The target was the ribosome-associated translation inhibitor RaiA from bacteria, a protein that binds ribosomes and slows translation; the sequence used may be a single domain of it.

Target sequence: MDVRITTRHVSLSDSFAAHATERAHKLAKYEPRLIAVDLIFEDDHGQFSTEARAEVPGIPTLVARATGTSKRKTLDEAMQKLGRRLRRERSKRVDHQAPPSGAVIGE

The site combined three surfaces. Strand residues Asp2 to Arg8 ran beside a second group of strand residues, Asp38, Ile40, Glu51, Arg53 and Glu55, which mixed both charges with one greasy side chain. A helix offered Asp14, Ala17, Ala18 and Thr21, and a loop supplied His9, Val10 and Leu12. The binder was a 72-residue miniprotein.

Starting binder sequence: DGGYRLAFRVEDKPYTVELVKGKAEAVLKYKDDEITVKYRLSGNLLILTKPDGNKFYISSEEKIKKIREALQ

The two are predicted to dock like this:
């Protein structure tokens, strides 16, 4: 599983980038098929944003974003959101086979 | 001897970078575009710095090991 970080007008220390990478690797516990995580960090005049993207075979890229006044807090929030979305998408694969009462599948 | 070519994707865009022993700069390629970037290794990170100051960090223990072996 690969981790890729892009910065836009923001500086990351080596230790922060390594931390972000470690956080991203831990997402594989929610989805063993995780191929890659992209993290995009931006600073717009003190308003930081982190966008996190997860690539999993067979589903569209999952995206989560957070903004705030702290690089670490926006990373934490984006990673928490992405983790919840990974768990939700896995649960949907388990549960989607149960037809609604009245037996029409929405296709 | 003396080089390593790494392919990677960022936001679904395929890049290549050519690292050369003894140089701190590399050529980053996307489609027909080439730019010179600075590069350095830090732990399991390859860090590419573009002329505008924006960066790519590529994390792979396996790839970084191969790069260090090729450029030692």
């Amino acid at each position: 599983m690969d981790v890729r970080i892009t910065t836009r007008h923001v500086s990351l220390s080596d230790s922060f980038a390594a931390h972000a990478t470690e956080r991203a690797h831990k997402l594989a516990k929610y989805e063993p098929r995780l191929i890659a995580v992209d993290l995009i960090f931006e600073d717009d005049h003190g308003q930081f944003s982190t966008e996190a993207r997860a690539e999993v075979p067979g589903i569209p890229t999952l995206v989560a974003r957070a903004t705030g006044t702290s690089k670490r807090k926006t990373l934490d929030e984006a990673m928490q959101k992405l983790g919840r979305r990974l768990r939700r998408e896995r649960s949907k694969r388990v549960d989607h086979q149960a037809p609604p009462s009245g037996a029409v599948i929405g296709e | 001897d003396g080089g390593y070519r790494l392919a990677f994707r960022v936001e679904d865009k395929p890049y290549t970078v050519e690292l050369v022993k003894g140089k701190a700069e590399a050529v980053l390629k996307y489609k027909d575009d080439e730019i010179t970037v600075k590069y350095r290794l830090s732990g399991n990170l390859l860090i590419l710095t573009k002329p505008d100051g924006n960066k790519f960090y590529i994390s792979s223990e396996e790839k970084i090991k191969k790069i260090r072996e090729a450029l030692q």

Nothing here was measured: the structures are models, and every verdict on binding was computed from how a structure predictor judged the interface. Each variant was compared with the parent, the best design up to that point.

## Variant 1: Arg9Asn + Tyr57Pro

In the parent, binder Arg9 formed a backbone hydrogen bond to target Arg4 and a salt bridge with target Glu55. Binder Tyr57, on strand 6, paired backbone to backbone with target Ile5, lay against Ile5, Thr7, Leu12 and Ala17, and its side chain hydrogen-bonded to the backbone of Leu12. With both changes acquired, the complex was predicted to be far less stable. The model could not place this variant with confidence, so no new contacts can be read. Proline cannot donate a backbone hydrogen bond, which probably hurt in a paired strand, though Arg9Asn also removed a charge.

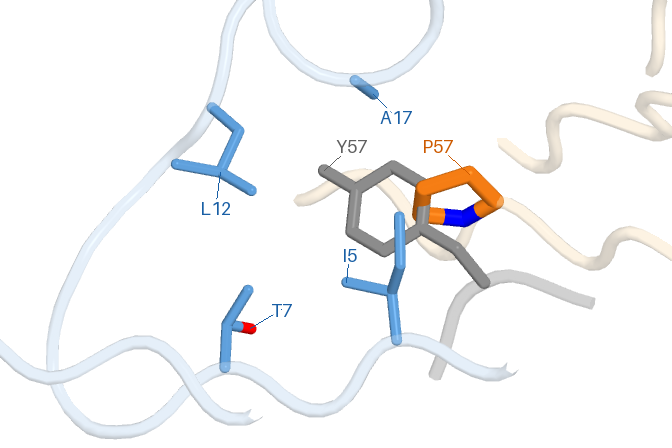
Tyr57Pro, with the old binder side chain in gray, the new one in orange, and target residues Ile5, Thr7, Leu12 and Ala17 in blue. Only one of the repeated predictions is pictured each time, with dashes for its possible hydrogen bonds; only those that persist from model to model count as bonds in the text.

## Variant 2: Leu45Val + Tyr57Asp

The parent was still the starting design. Binder Leu45, on strand 5, rested on target Ala17, while Tyr57 made the contacts already described. Once these two changes were in the sequence, affinity was predicted to be much lower. Again no reliable pose emerged. A likely reason is that aspartate put a charge among largely nonpolar neighbors; the share owed to the shorter valine is unknown.

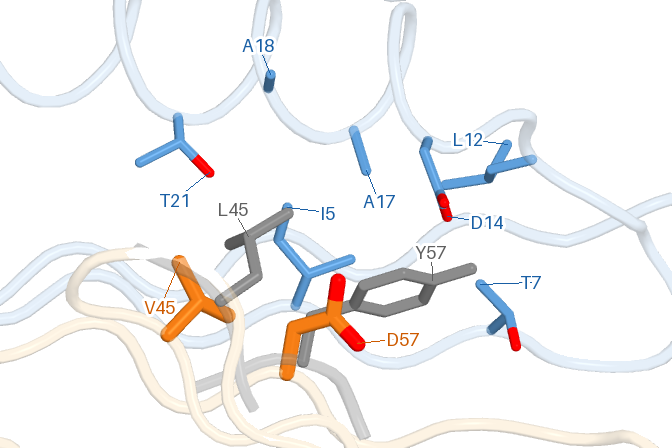
Tyr57Asp and Leu45Val beside target residues Ile5, Thr7, Leu12, Asp14, Ala17, Ala18 and Thr21.

## Variant 3: Tyr57Phe + Ser59Ala

Tyr57 was changed again, this time losing only its hydroxyl. Binder Ser59, further along strand 6, paired backbone to backbone with target Val3 and touched its side chain. The pair of changes appeared beneficial to binding in the model's estimate, by a clear margin, and both were carried into the new parent. Phe57 kept the strand pairing and all the packing but gave up the hydrogen bond to Leu12. Ala59 kept its pairing and also reached target Thr21. Less polar side chains probably suited these close, mostly nonpolar contacts, but the two effects cannot be separated.

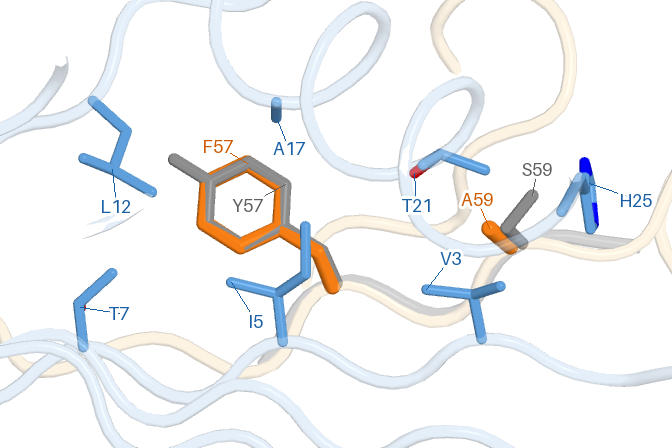
Tyr57Phe and Ser59Ala near target residues Val3, Ile5, Thr7, Leu12, Ala17, Thr21 and His25.

## Variant 4: Val10Leu + Glu11Tyr

Binder Val10 made only slight contact with target Thr6 and Asp38. Binder Glu11 formed a salt bridge with target Arg8 and lay against Ile40, though close to the like-charged Glu51. Applied to this binder, the two changes were predicted to yield a much looser binder of the target. Leu10 now leaned on Asp38, and Tyr11 covered Asp38, Ile40 and Arg53. The extra packing probably did not repay the lost charge pairing with Arg8.

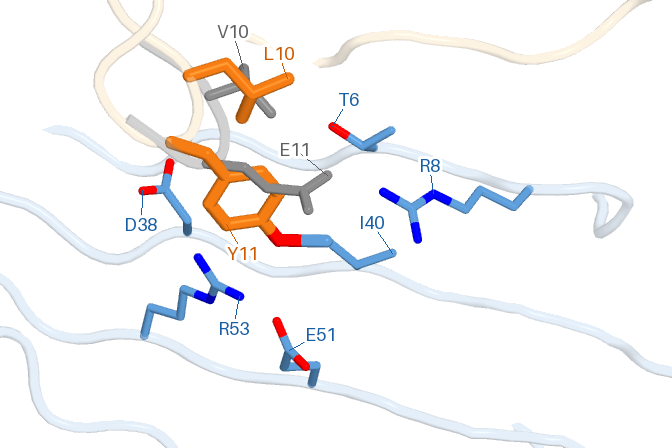
Val10Leu and Glu11Tyr with target residues Thr6, Arg8, Asp38, Ile40, Glu51 and Arg53.

## Variant 5: Arg40Ala + Phe57Asn

Binder Arg40, on strand 4, held a salt bridge with target Asp14. Phe57 packed against target Ile5, Thr7, Leu12 and Ala17. With these changes acquired, the complex was expected to be far less stable. The interface could not be modelled confidently. Both losses offer plausible reasons: alanine cannot pair with Asp14, and asparagine is polar and smaller than phenylalanine.

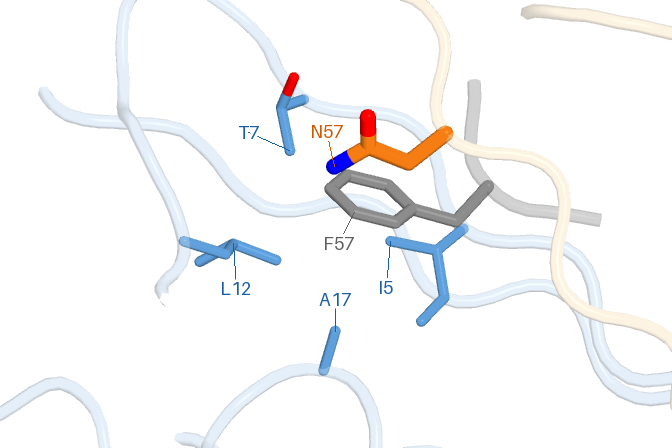
Phe57Asn beside target residues Ile5, Thr7, Leu12 and Ala17.

## Variant 6: Glu11Gln + Lys55Tyr

Glu11 still had its salt bridge with target Arg8. Binder Lys55, on strand 6, met target Thr7 through backbone hydrogen bonds. With both changes in the sequence, affinity was predicted to be much lower. Gln11 only grazed Arg8, as might follow from losing its charge. Tyr55 lay on target Thr6 and lost the bonds to Thr7, while neighboring Phe56 and Phe57 exchanged contacts: Phe56 took up Ile5 and Thr7 as Phe57 left them. The strand's arrangement had changed, but which edit was responsible is unclear.

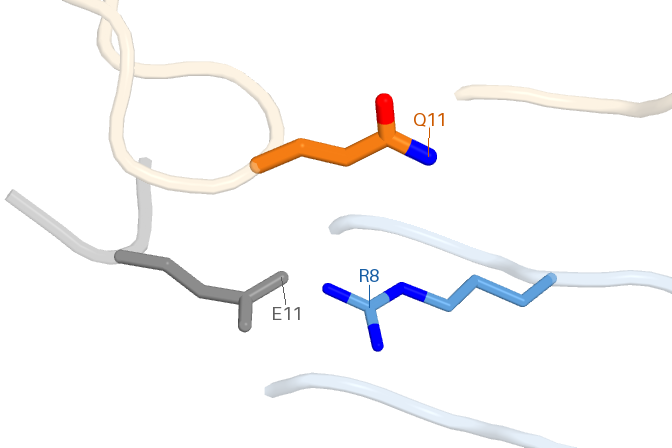
Glu11Gln near target residue Arg8, with the old binder laid onto the new pose.

## Variant 7: Arg9Tyr + Arg40Thr

In this parent, Arg9 kept its backbone hydrogen bond to target Arg4, and Arg40 its salt bridge with target Asp14. The two changes together appeared strongly detrimental to binding, according to the prediction. No dependable pose was found. Two positive charges had gone from a binder facing acidic Asp14 and Glu55, a reasonable but unproven explanation.

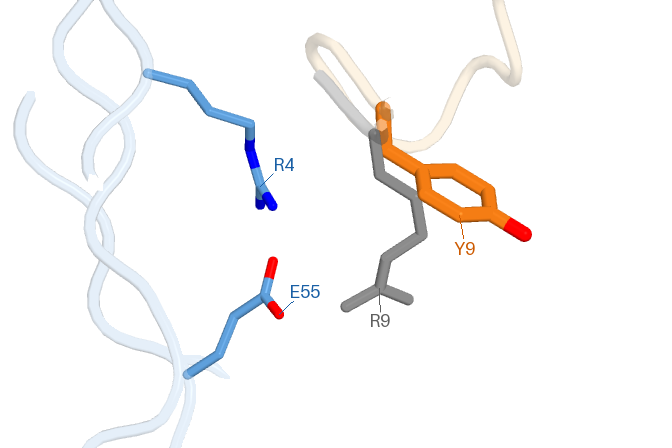
Arg9Tyr with target residues Arg4 and Glu55.

## Variant 8: Arg9Asp + Ala59Thr

Arg9 again contributed its backbone bond to target Arg4; Ala59 paired with target Val3 and packed on Val3 and Thr21. Applied to this binder, the changes were predicted to yield a much looser binder of the target. Yet every one of these contacts survived at both positions, so the contact pattern does not explain the drop. Reversing the charge at position 9, near target Glu55, may have contributed.

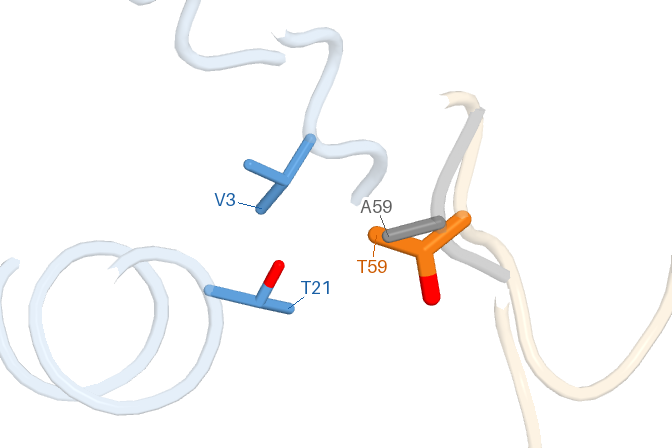
Ala59Thr beside target residues Val3 and Thr21.

## Variant 9: Phe8Leu + Asn54His

Binder Phe8 had no steady contact with the target. Binder Asn54 packed on target Thr7 and Arg8, and its side chain hydrogen-bonded to the backbone of His9. With the two changes acquired, the complex was predicted to be far less stable. His54 only brushed Thr7 and His9, losing that hydrogen bond. Glu11 also left target Ile40, and Arg9 lost its backbone bond to Arg4. The bulkier histidine may have fitted poorly, but Phe8Leu could have acted through the binder's own fold.

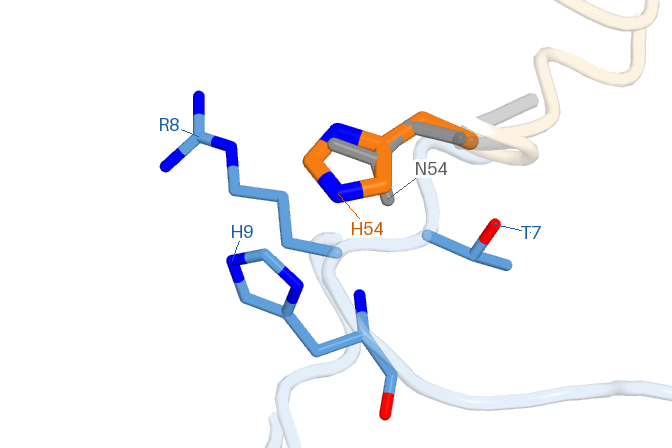
Asn54His with target residues Thr7, Arg8 and His9.

## Variant 10: Leu45Gly + Glu62Lys

Leu45 made light contact with target Asp14, Ala17, Ala18 and Thr21, whereas binder Glu62, on the helix, met nothing on the target. Once both changes were present, affinity was predicted to be much lower. Gly45 had no steady target contact, and Phe57 lost its packing on Thr7 and Leu12. Glycine has no side chain to cover the helix, which probably mattered; Lys62 remained away from the target.

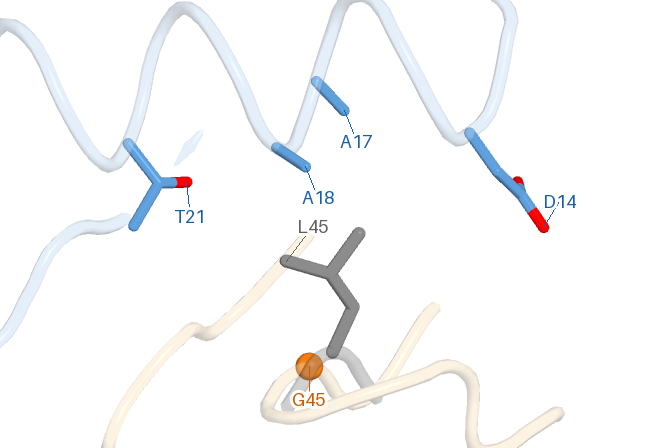
Leu45Gly facing target residues Asp14, Ala17, Ala18 and Thr21.

## Variant 11: Lys55Arg + Phe56Gln

Lys55 bonded to target Thr7 through its backbone, and binder Phe56 packed on target Thr6. The paired changes appeared detrimental to binding in the prediction. Arg55 preserved the backbone bonds, and Gln56 gained side-chain hydrogen bonds to Thr6 and to the backbone of Ile5. Phe57, however, lost its contact with Thr7. Perhaps the new polar bonds did not make up for the lost aromatic surface.

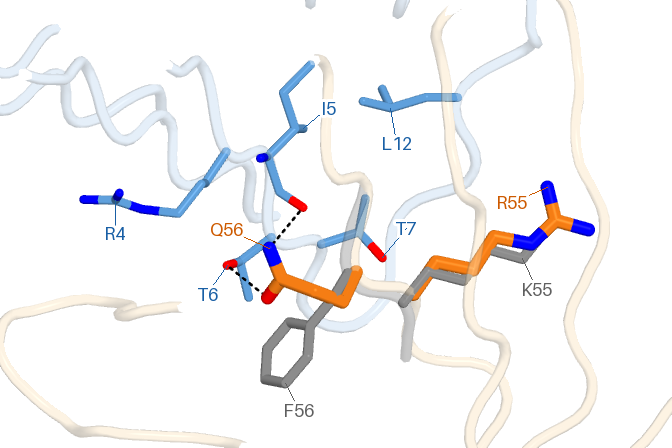
Lys55Arg and Phe56Gln near target residues Arg4, Ile5, Thr6, Thr7 and Leu12.

## Variant 12: Leu45Met + Asn54Asp

Leu45 still touched the target helix only lightly, and Asn54 still packed on target Thr7 and Arg8 while bonding to the His9 backbone. Applied to this binder, the two changes were predicted to yield a tighter binder of the target, and both joined the parent. Met45 settled on Ala17. Asp54 kept the old contacts and added a hydrogen bond to Thr7. Its negative charge also probably suited the neighborhood of Arg8, although the pair was never split.

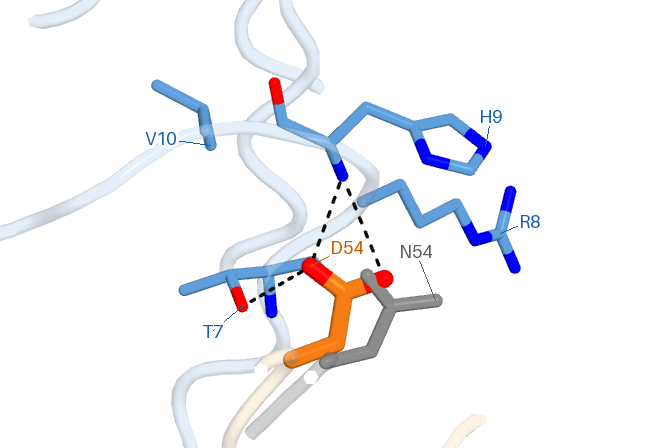
Asn54Asp with target residues Thr7, Arg8, His9 and Val10.

## Variant 13: Val10Pro + Asp12Gly

In the new parent, Val10 packed on target Arg4, and binder Asp12 sat near the like-charged target Glu55. With these changes acquired, the complex was predicted to be less stable. Pro10 lost Arg4 and barely met Thr6; Gly12 had no steady contact. Proline is a poor fit for most strands, a likely cost on strand 1 that easing the repulsion near Glu55 did not offset.

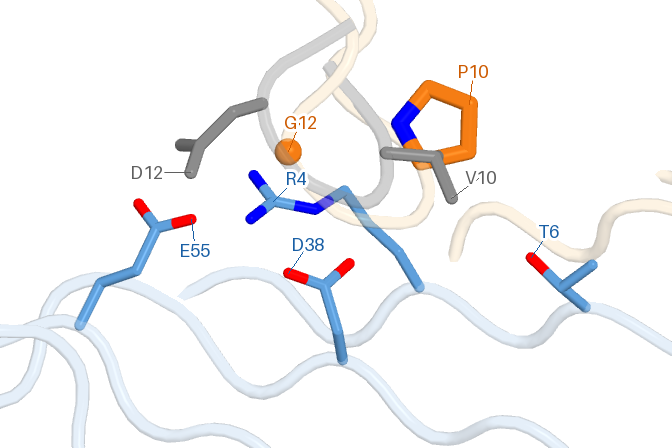
Val10Pro and Asp12Gly with target residues Arg4, Thr6, Asp38 and Glu55.

## Variant 14: Val10Pro + Ser60Asn

Val10 packed on target Arg4 as before, and binder Ser60 hydrogen-bonded to target Asp2. With both changes in the sequence, affinity was predicted to be lower. Asn60 retained its bond. Pro10 moved to Thr6, Arg9 lost its backbone bond to Arg4, and Glu11 left Ile40, while Asp12 gained a salt bridge with Arg53. The losses clustered around position 10, which points to the proline without proving it.

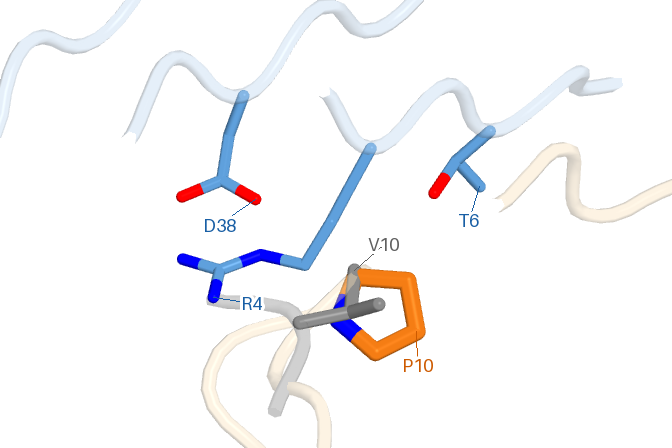
Val10Pro, here made alongside Ser60Asn, with target residues Arg4, Thr6 and Asp38.

## Variant 15: Val10Pro + Thr49Val

The same valine was replaced, together with binder Thr49, which had no steady target contact. The combination appeared severely detrimental to binding, as modelled. Pro10 had no steady contact, Arg9 and Glu11 lost their holds on Arg4 and Ile40, and binder Ser42 lost its hydrogen bond to target Asp14. Val49 still made no contact, so any effect it had would have been indirect.

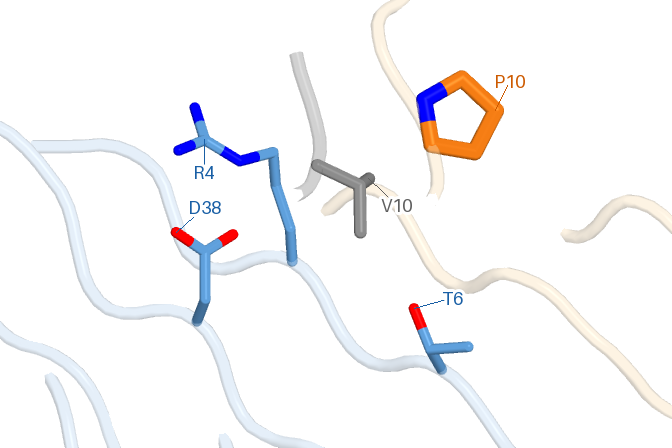
Val10Pro, here made alongside Thr49Val, with target residues Arg4, Thr6 and Asp38.

## Variant 16: Val10Pro + Ile47Val

Val10 lay on target Arg4, and binder Ile47 just reached target Asp14. Applied to this binder, the changes were predicted to yield a looser binder of the target. Pro10 only skimmed Thr6, and Val47 lost its slight contact. Arg9 and Glu11 again gave up Arg4 and Ile40, despite new packing by Glu11 on Arg8 and by binder Lys63 on Asp2. Strain from proline in strand 1 remained a plausible cause.

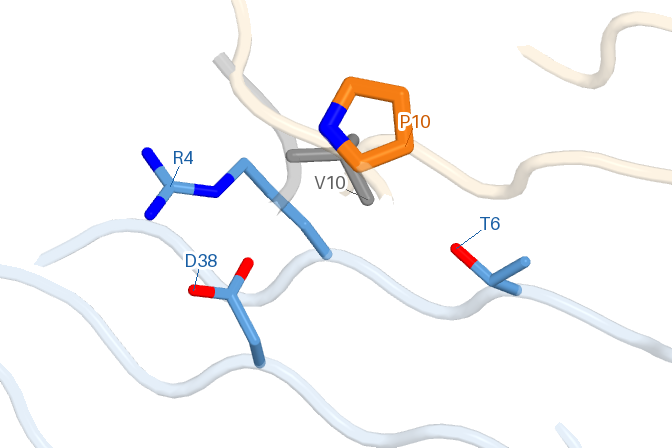
Val10Pro, here made alongside Ile47Val, with target residues Arg4, Thr6 and Asp38.

## Variant 17: Asp54Ala + Ala59Val

Asp54 hydrogen-bonded to target Thr7 and to the His9 backbone, and packed on Thr7 and Arg8. Ala59 paired with target Val3 and touched Val3 and Thr21. With both changes acquired, the complex was predicted to be far less stable. Ala54 barely met Thr7, as expected for a side chain with neither charge nor hydrogen-bonding groups. Val59 kept its contacts, but Phe57 lost Leu12.

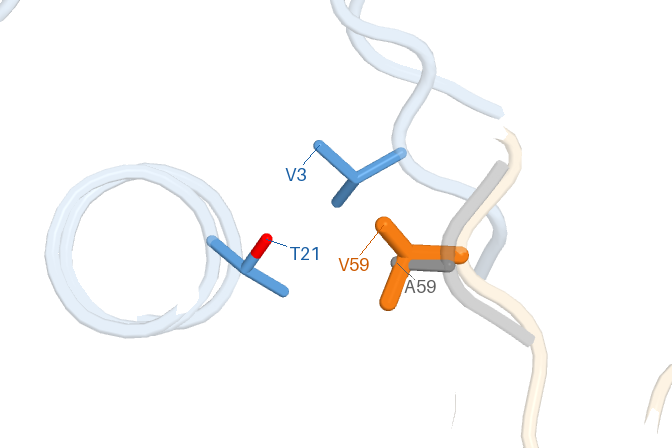
Ala59Val beside target residues Val3 and Thr21.

## The final design

The best design was the parent that entered this last comparison, carrying Leu45Met, Asn54Asp, Tyr57Phe and Ser59Ala. It was predicted to bind far better than the starting binder, with a confidently modelled interface.

Final binder sequence: DGGYRLAFRVEDKPYTVELVKGKAEAVLKYKDDEITVKYRLSGNMLILTKPDGDKFFIASEEKIKKIREALQ

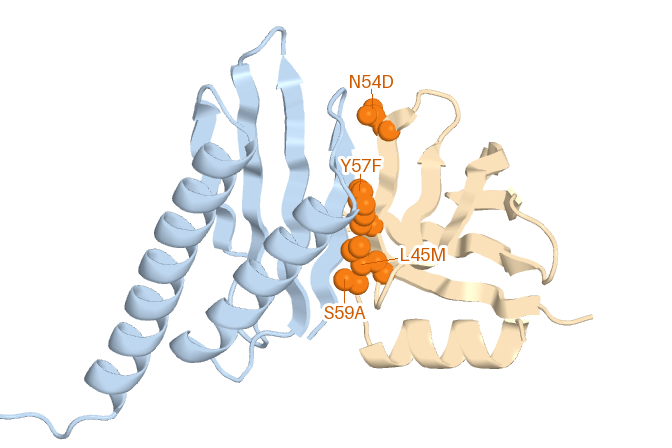
The whole final complex, with the target in pale blue, the binder in pale orange, and the side chains that differ from the start as orange spheres.

## What this target wants from a binder

The predictions favored a binder whose strand 6 pairs with the target's Val3, Ile5 and Thr7. Because changes always came in pairs, the lessons below are leanings rather than proofs.

Position 57 called for a flat, nonpolar aromatic: phenylalanine kept the packing on Ile5, Leu12 and Ala17, while proline, aspartate and asparagine all appeared in much weaker variants. Position 59 seemed to want something small. Alanine was favored, whereas threonine and valine accompanied large losses even though their contacts persisted. At position 56, phenylalanine was preferred to glutamine, and at 55 lysine outlasted tyrosine and arginine. Position 54 favored aspartate, beside Thr7 and Arg8, over histidine or alanine.

Facing the target helix, position 45 favored a long, flexible, nonpolar side chain such as methionine; valine and glycine came with large losses. Arg40 was best kept for its salt bridge with Asp14, since alanine and threonine both coincided with failure.

On the other flank, Glu11 matched Arg8 better than tyrosine or glutamine did, and Arg9 was preferred to asparagine, tyrosine and aspartate. Val10 was best left alone: leucine fared badly once, and proline did so with four different partners, the most consistent warning of all.

The predictions therefore advise against proline in the contacting strands, polar or charged groups at position 57, and trading away the charges that meet Arg8 and Asp14. They also caution that a new contact, or even an unchanged set of them, does not guarantee a better interface.